A tryptophan stands out at this site on a bacterial Rieske domain-containing protein. It sits on a strand, surrounded by loops rich in lysine, histidine and methionine. The binder is a nanobody (VHH), with residues numbered sequentially along each chain. All structures and binding effects here come from computation, with no experiment behind them.

Target: MSQRIKMCQVNELPAGRVVEKRIMARRVAVFNDRGTFYAIESDCKHMKASLAAGEVAEGVVTCRWHQWKYDLRTGECLGRPGMRLRTYPVEIVDDTIILVV

Starting nanobody: QVQLVESGGGLVRTGGSLRLSCAASGSISKIAFTKWYRQAPGLQREWIATIYYDGEVDYASSVEGRFTGSRENEETVYLYLNNLEPEDTAVYYCEVEDMDTPKSYWGQGTQVTVSS

Computed backbone of the complex, before any changes:
Amino acid sequence: MSQRIKMCQVNELPAGRVVEKRIMARRVAVFNDRGTFYAIESDCKHMKASLAAGEVAEGVVTCRWHQWKYDLRTGECLGRPGMRLRTYPVEIVDDTIILVV
Amino acid sequence: QVQLVESGGGLVRTGGSLRLSCAASGSISKIAFTKWYRQAPGLQREWIATIYYDGEVDYASSVEGRFTGSRENEETVYLYLNNLEPEDTAVYYCEVEDMDTPKSYWGQGTQVTVSS
Repeated sequence: MSQRIKMCQVNELPAGRVVEKRIMARRVAVFNDRGTFYAIESDCKHMKASLAAGEVAEGVVTCRWHQWKYDLRTGECLGRPGMRLRTYPVEIVDDTIILVV
Repeated sequence: QVQLVESGGGLVRTGGSLRLSCAASGSISKIAFTKWYRQAPGLQREWIATIYYDGEVDYASSVEGRFTGSRENEETVYLYLNNLEPEDTAVYYCEVEDMDTPKSYWGQGTQVTVSS
């Protein structure tokens, strides 16, 4: 059975805003990229800088510290095979953004 | 200069298990990542696992649930191969990628052969 975790309301997450919460042992961030919401673990695999402070453009989040880039849909680190972030399905129910864990 | 030695390969029957190790000699950065690959004759090298410096492990879908990686210390990681099938027959390589001075080191490989 998967768990469902309320992250925030849709109106709290306009484009350019990020919500980040600790879920068990991981930080997880929800990004709004051009109206589509993506949830990924937010500790960069390099030095664990928060990707919530990163720059988002065209489905990619860029870590602020050393410019590692991650595909928001897949969590894959661009240019580094075998390095990826966990992704979480996002559902919207009654204007609430919910992660499926 | 860093040198990597894989060990633990061998011949095993279908359903069997092996433990591979990747041991580094020399100075490795604390933010080095260890990746496991395998290559069967005539095929492209396939990524199978990444063992991060903090001990987390990512797996390729082809081995998830059967293989387990772990970090013993900064110099040594293991890859436990369980429920082996003939399709797992390959030379297994470790690669250490030092992120401070983006430099890769490779071992010479260890043969795993799974008989039916």

That tryptophan is the target's W68, and the starting model puts the binder's F33 and M99 against it. CDR2 reaches two target loop segments, K45 to K48 and G82 to R84. Each round mutates the parent, meaning the best design so far.

## Round 1: A32->V

As far as binding the target goes, A32->V is predicted to be beneficial. Neither side chain at this CDR1 position touches the target consistently, so the contacts don't explain the gain. The branched valine might steady the loop beside the binder's F33. V32 is carried forward.

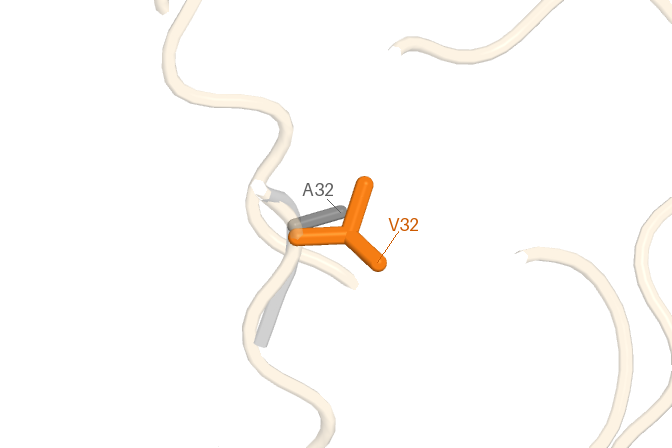
A32->V, with no target residue near enough to draw; close-ups show the old side chain in gray, the new in orange and target residues in blue. Each close-up shows one of several predicted models, with close polar atoms joined by dashes; the description keeps to bonds found in a majority of the models.

## Round 2: Y53->G

With Y53->G, the binder likely ranks far below the parent. This CDR2 tyrosine rests against the target's H46 and hydrogen-bonds to its backbone. With glycine, the binder cannot be placed reliably. Removing the ring and loosening the loop could both contribute.

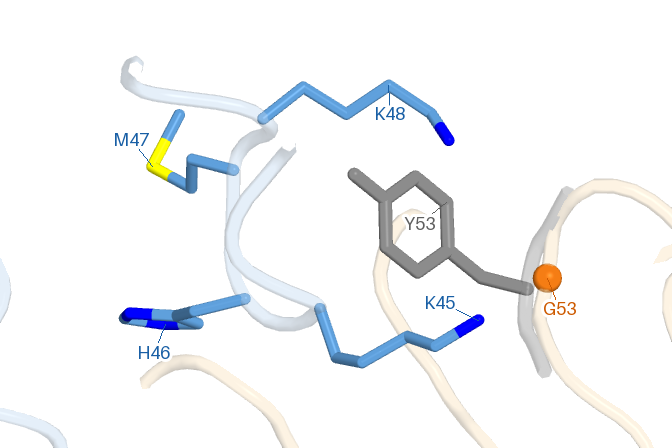
Y53->G beside the target's K45, H46, M47 and K48.

## Round 3: D54->Y

Taken alone, the D54->Y variant may well bind more tightly than the parent, going by the prediction. The CDR2 aspartate forms a salt bridge with the target's K48. Tyrosine instead lies against that lysine and hydrogen-bonds to the backbone of target K45.

The binder's acids also rearrange: E56 switches from K45 to K48, and D58 picks up K45. Binder F33 gains contact with target H46, while Y53 stops resting on it and Y52 loses a hydrogen bond to the target's R84 backbone. Plausibly the ring adds buried surface while its neighbors handle the charges. Y54 stays.

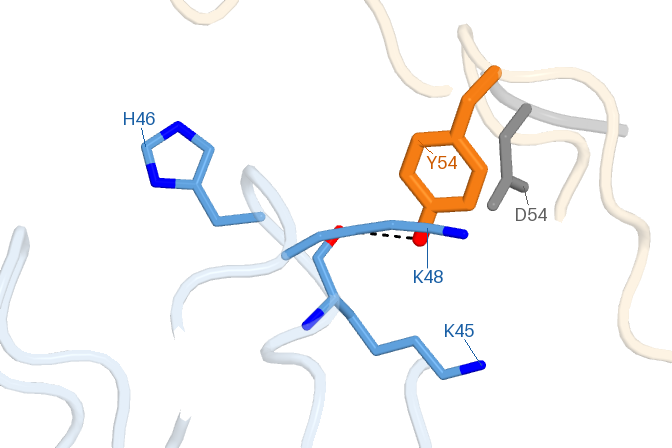
D54->Y with the target's K45, H46 and K48.

## Round 4: Y53->H

Checked in silico, Y53->H looks like a wash. Histidine keeps the hydrogen bond to the target's H46 backbone and adds contact with its M47. Given the glycine result, a polar ring of either kind seems adequate here. The parent keeps Y53.

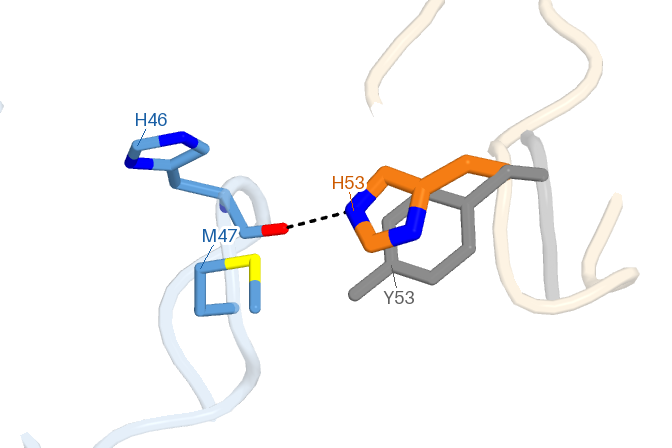
Y53->H next to the target's H46 and M47.

## Round 5: Y52->G

Against the parent, Y52->G likely loses on binding by a wide margin. This CDR2 tyrosine touches both K45 and M83 of the target, spanning the two loop segments. The glycine variant has no trustworthy modelled position, which suggests that this bridge helps seat the binder.

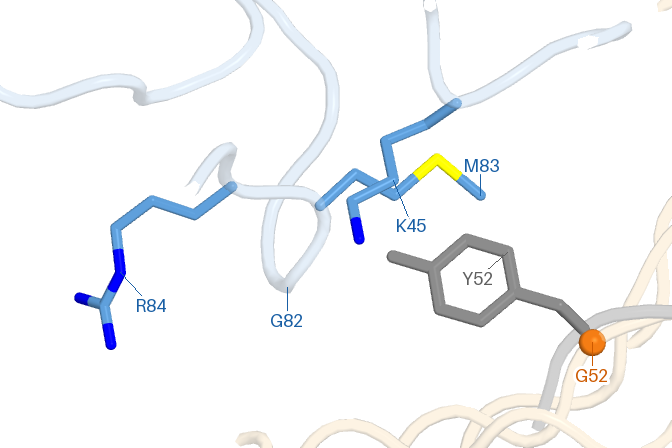
Y52->G laid onto the earlier design's pose, with the target's K45, G82, M83 and R84.

## Round 6: T50->Y

The T50->Y variant, set against the parent, is predicted to be a stronger binder. This CDR2 threonine touches the target's M83 and hydrogen-bonds to its G82 backbone. Tyrosine reaches farther, covering R80, P81 and M83 and bonding to the P81 backbone. Proline and methionine are both good partners for an aromatic ring.

The binder also shifts. Its V32 and Y53 meet target M47, and its E97 hydrogen-bonds to target H46, while F33 leaves H46 and K35 lets go of P81 and M83. The gain may owe something to this new seating as well as to the ring. Y50 joins the parent.

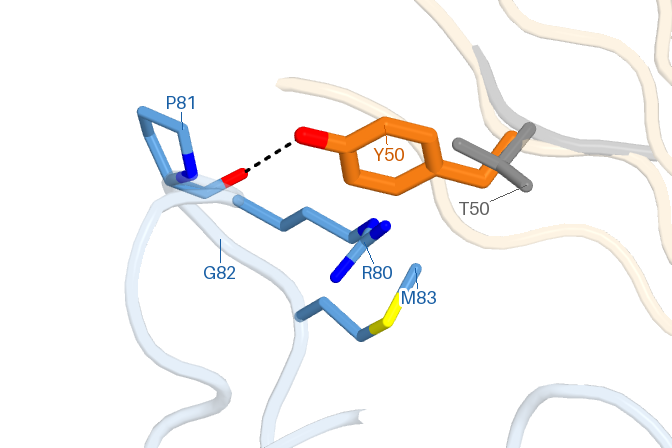
T50->Y with the target's R80, P81, G82 and M83, the old binder laid onto the new pose.

## Round 7: Y54->E

For binding, Y54->E is predicted to be strongly detrimental. Tyrosine lies along the target's K45 and K48 and bonds to the K45 backbone. Glutamate keeps only the K48 contact and forms no salt bridge, although binder E56 gains one with K45. Both acids tried at 54 trail tyrosine, so covering the lysines' hydrocarbon stems may matter more here than matching their charge.

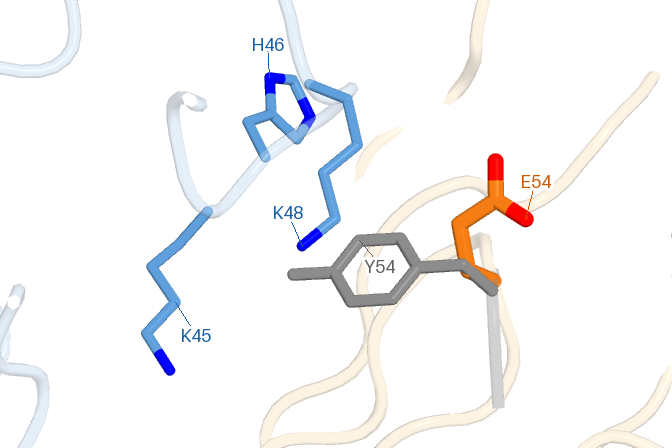
Y54->E near the target's K45, H46 and K48.

## Round 8: Y52->F

With Y52->F, the binder is expected to rank well below the parent. Phenylalanine still touches the target's K45 and M83, and the missing hydroxyl makes no evident hydrogen bond to the target in the parent, so the local contacts don't explain the drop.

Elsewhere, binder V32 slides from target M47 to H46, Y50 loses target R80, and E97 loses its bond to H46. New contacts from binder E56 to target K48 and from M99 to M47 apparently don't compensate. The hydroxyl may help position the binder indirectly.

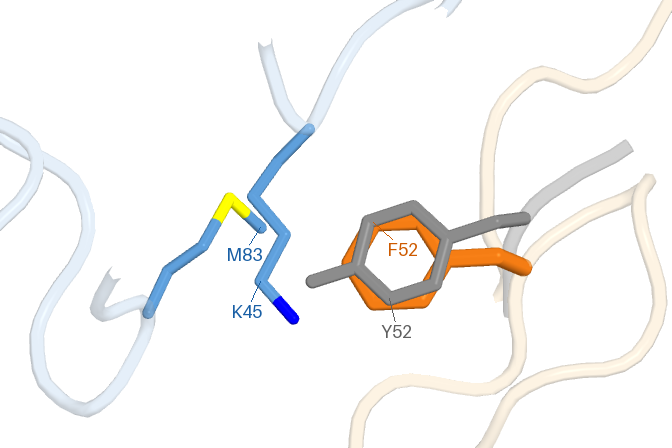
Y52->F with the target's K45 and M83.

## Round 9: V32->T and Y52->N

Taken together, V32->T and Y52->N may well leave the binder gripping far less tightly than the parent, by the prediction. Threonine keeps valine's contact with target M47, but asparagine loses M83 and only grazes K45 and K48. The binder moves: its Y50 gives up target R80 and the P81 hydrogen bond for one to the K45 backbone, and its F33 trades M83 for H46. Earlier rounds make position 52 the likelier cause, but the mutations aren't separated.

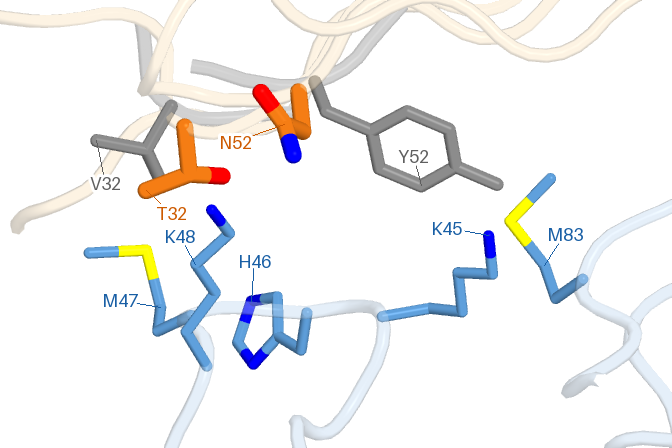
Y52->N and V32->T with the target's K45, H46, M47, K48 and M83.

## Round 10: F33->L and D58->E

Checked computationally, F33->L with D58->E looks like a major downgrade. In the parent, CDR1's F33 sits against the target's W68 and M83, and CDR2's D58 pairs with its K45. The variant yields no dependable complex. Leucine lacks the flat aromatic face and glutamate moves the charge outward, so either could be responsible.

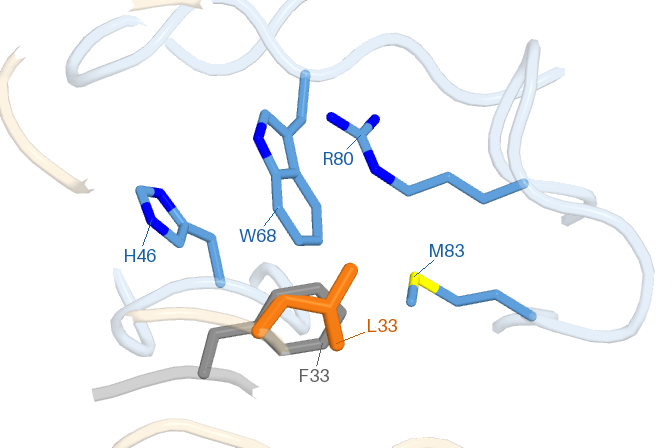
F33->L among the target's H46, W68, R80 and M83.

## Round 11: V32->F

Against the parent, V32->F is likely to lose heavily on binding. Valine now touches the target's M47, and with phenylalanine the model can't settle on a placement. Since valine improves on alanine, the position seems to welcome a little bulk but may lack room for a ring.

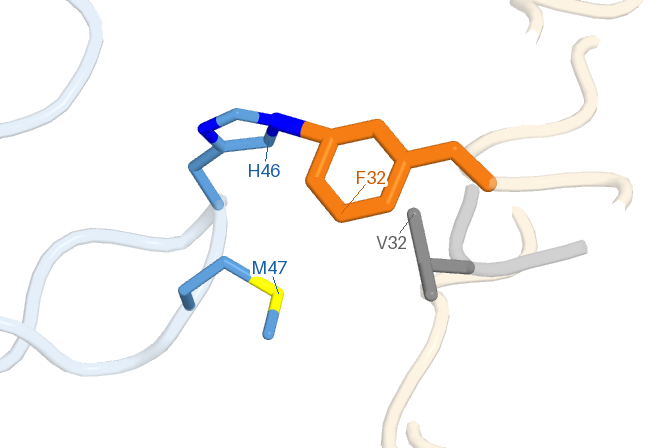
V32->F beside the target's H46 and M47.

## Round 12: Y52->D and Y54->I

The variant with Y52->D and Y54->I, set against the parent, is a much weaker predicted binder. Both tyrosines flank the target's K45, with Y52 also reaching M83 and Y54 reaching K48. Without them, the binding geometry is uncertain. Neither replacement offers a broad ring, though the loss can't be divided between them.

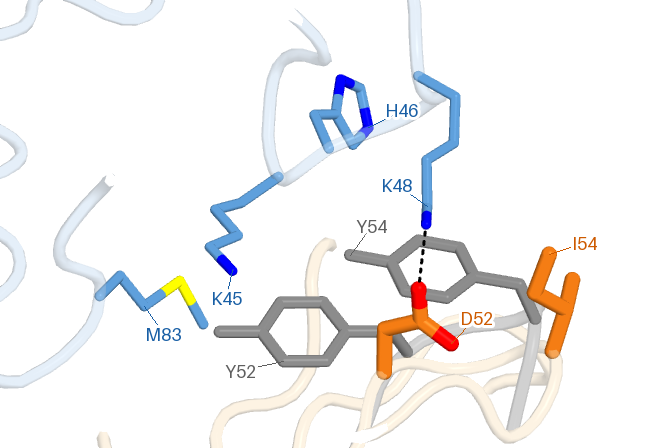
Y54->I and Y52->D with the target's K45, H46, K48 and M83.

## Round 13: E56->D

As far as predicted binding goes, E56->D is highly detrimental. This CDR2 glutamate only brushes the target's K48, and the shorter aspartate makes no lasting contact. The larger change is at binder Y54, which loses its contact and hydrogen bond with target K45 and touches M47 instead. E56 may therefore help keep that tyrosine in place.

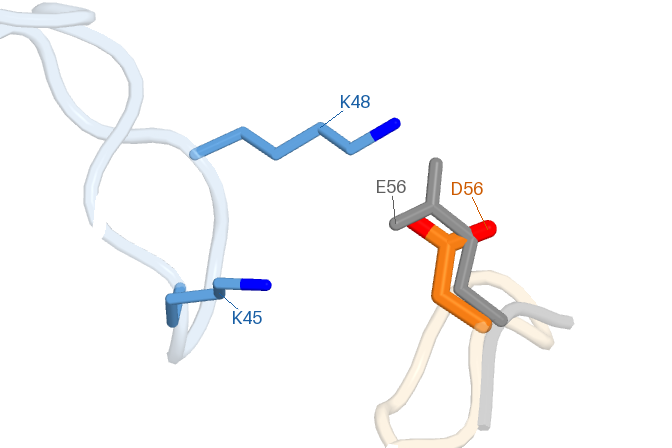
E56->D near the target's K45 and K48.

## Round 14: K35->T and P102->I

With K35->T and P102->I, the binder likely ranks above the parent. CDR1's K35 has been out of regular contact since round 6, and threonine is no different. In CDR3, proline doesn't engage the target, whereas isoleucine nestles against its H46 and H66. That new surface is the more visible explanation, but removing a positive charge facing a basic site could also help, and neither mutation is tested alone. Both are kept.

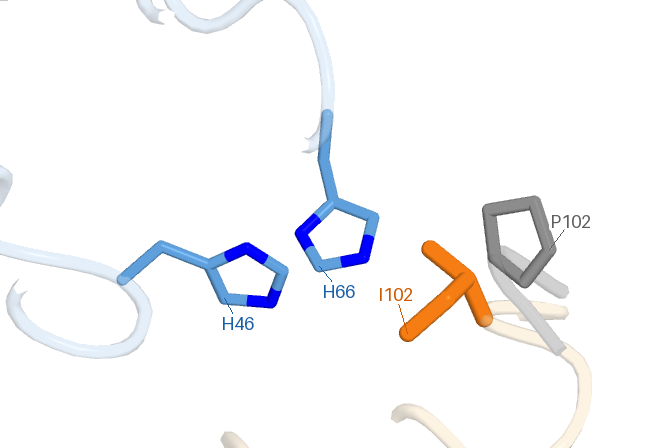
P102->I with the target's H46 and H66.

## Round 15: F33->Y and Y53->R

As a pair, F33->Y and Y53->R may well bind much less tightly than the parent, according to the model. Y33 keeps the target's W68 and M83 and adds a hydrogen bond to its R80. R53 loses tyrosine's contact with target M47 and finds no stable partner. Binder V32 gains target H46, but I102 loses it, and Y54 comes off target K45. Arginine may be unwelcome near the target's lysines, though the added hydroxyl at 33 could also disturb the fit.

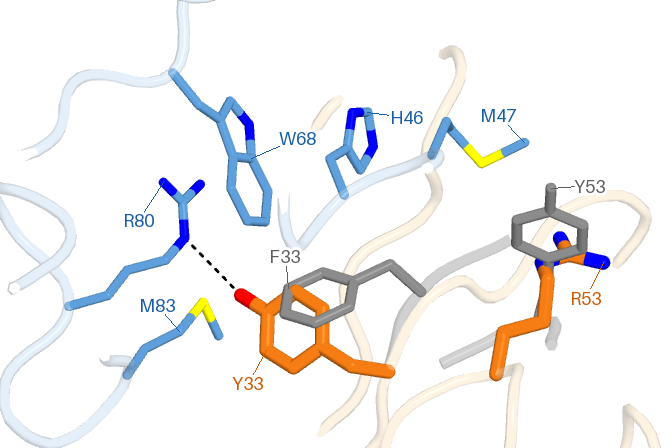
F33->Y and Y53->R with the target's H46, M47, W68, R80 and M83.

## Round 16: M99->P

Checked in silico, M99->P looks like a downgrade. This CDR3 methionine makes only glancing contact with the target's M47, and proline has no persistent contact. Binder I102 also loses target H46, suggesting that proline's rigid backbone reshapes the loop. M99 stays.

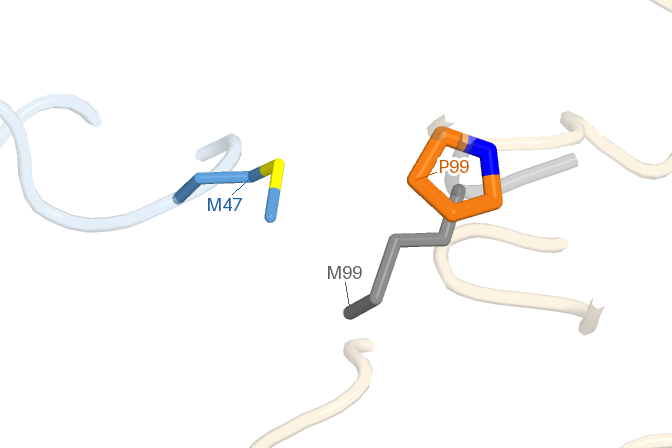
M99->P beside the target's M47.

## What the predictions favor

The best design comes from round 14 and carries A32->V, K35->T, T50->Y, D54->Y and P102->I. Its predicted binding is far better than the starting nanobody's, and its interface is modelled with confidence.

Final nanobody: QVQLVESGGGLVRTGGSLRLSCAASGSISKIVFTTWYRQAPGLQREWIAYIYYYGEVDYASSVEGRFTGSRENEETVYLYLNNLEPEDTAVYYCEVEDMDTIKSYWGQGTQVTVSS

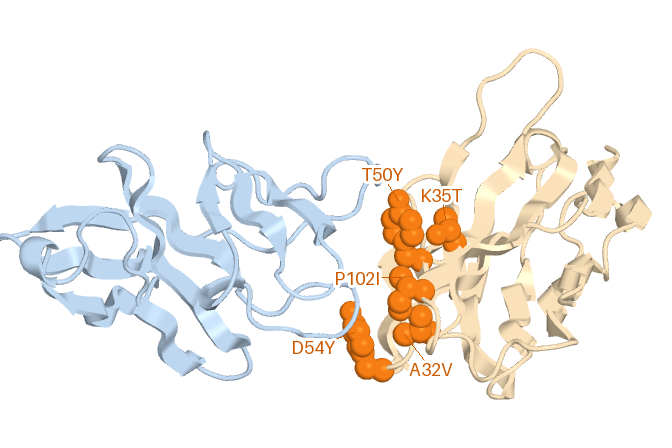
The final complex, with the target in pale blue, the binder in pale orange and side chains that differ from the start as orange spheres.

The predictions favor an aromatic face over the target's loops. Binder Y50 covers target R80, P81 and M83, with framework W47 alongside at P81 and G82. Binder Y52 spans target K45 and M83, and Y54 lies along K45 and K48. Position 53 takes tyrosine or histidine, at least in the earlier pose. Binder F33 covers target W68 and M83, though it is never mutated alone.

Around those rings, the models favor valine at binder position 32 against target M47, and isoleucine at 102 against H46 and H66, tested only together with T35. The binder's D58 pairs with target K45 and its E97 hydrogen-bonds to H46, while E56 and M99 appear worth keeping despite little direct contact.

Avoid replacing Y52, even with phenylalanine, and avoid glycine at 53, an acid at 54, phenylalanine at 32, aspartate at 56 and proline at 99. Although the site is basic, the predictions favor covering its lysines with tyrosine rings and leaving charge pairing to the neighboring positions.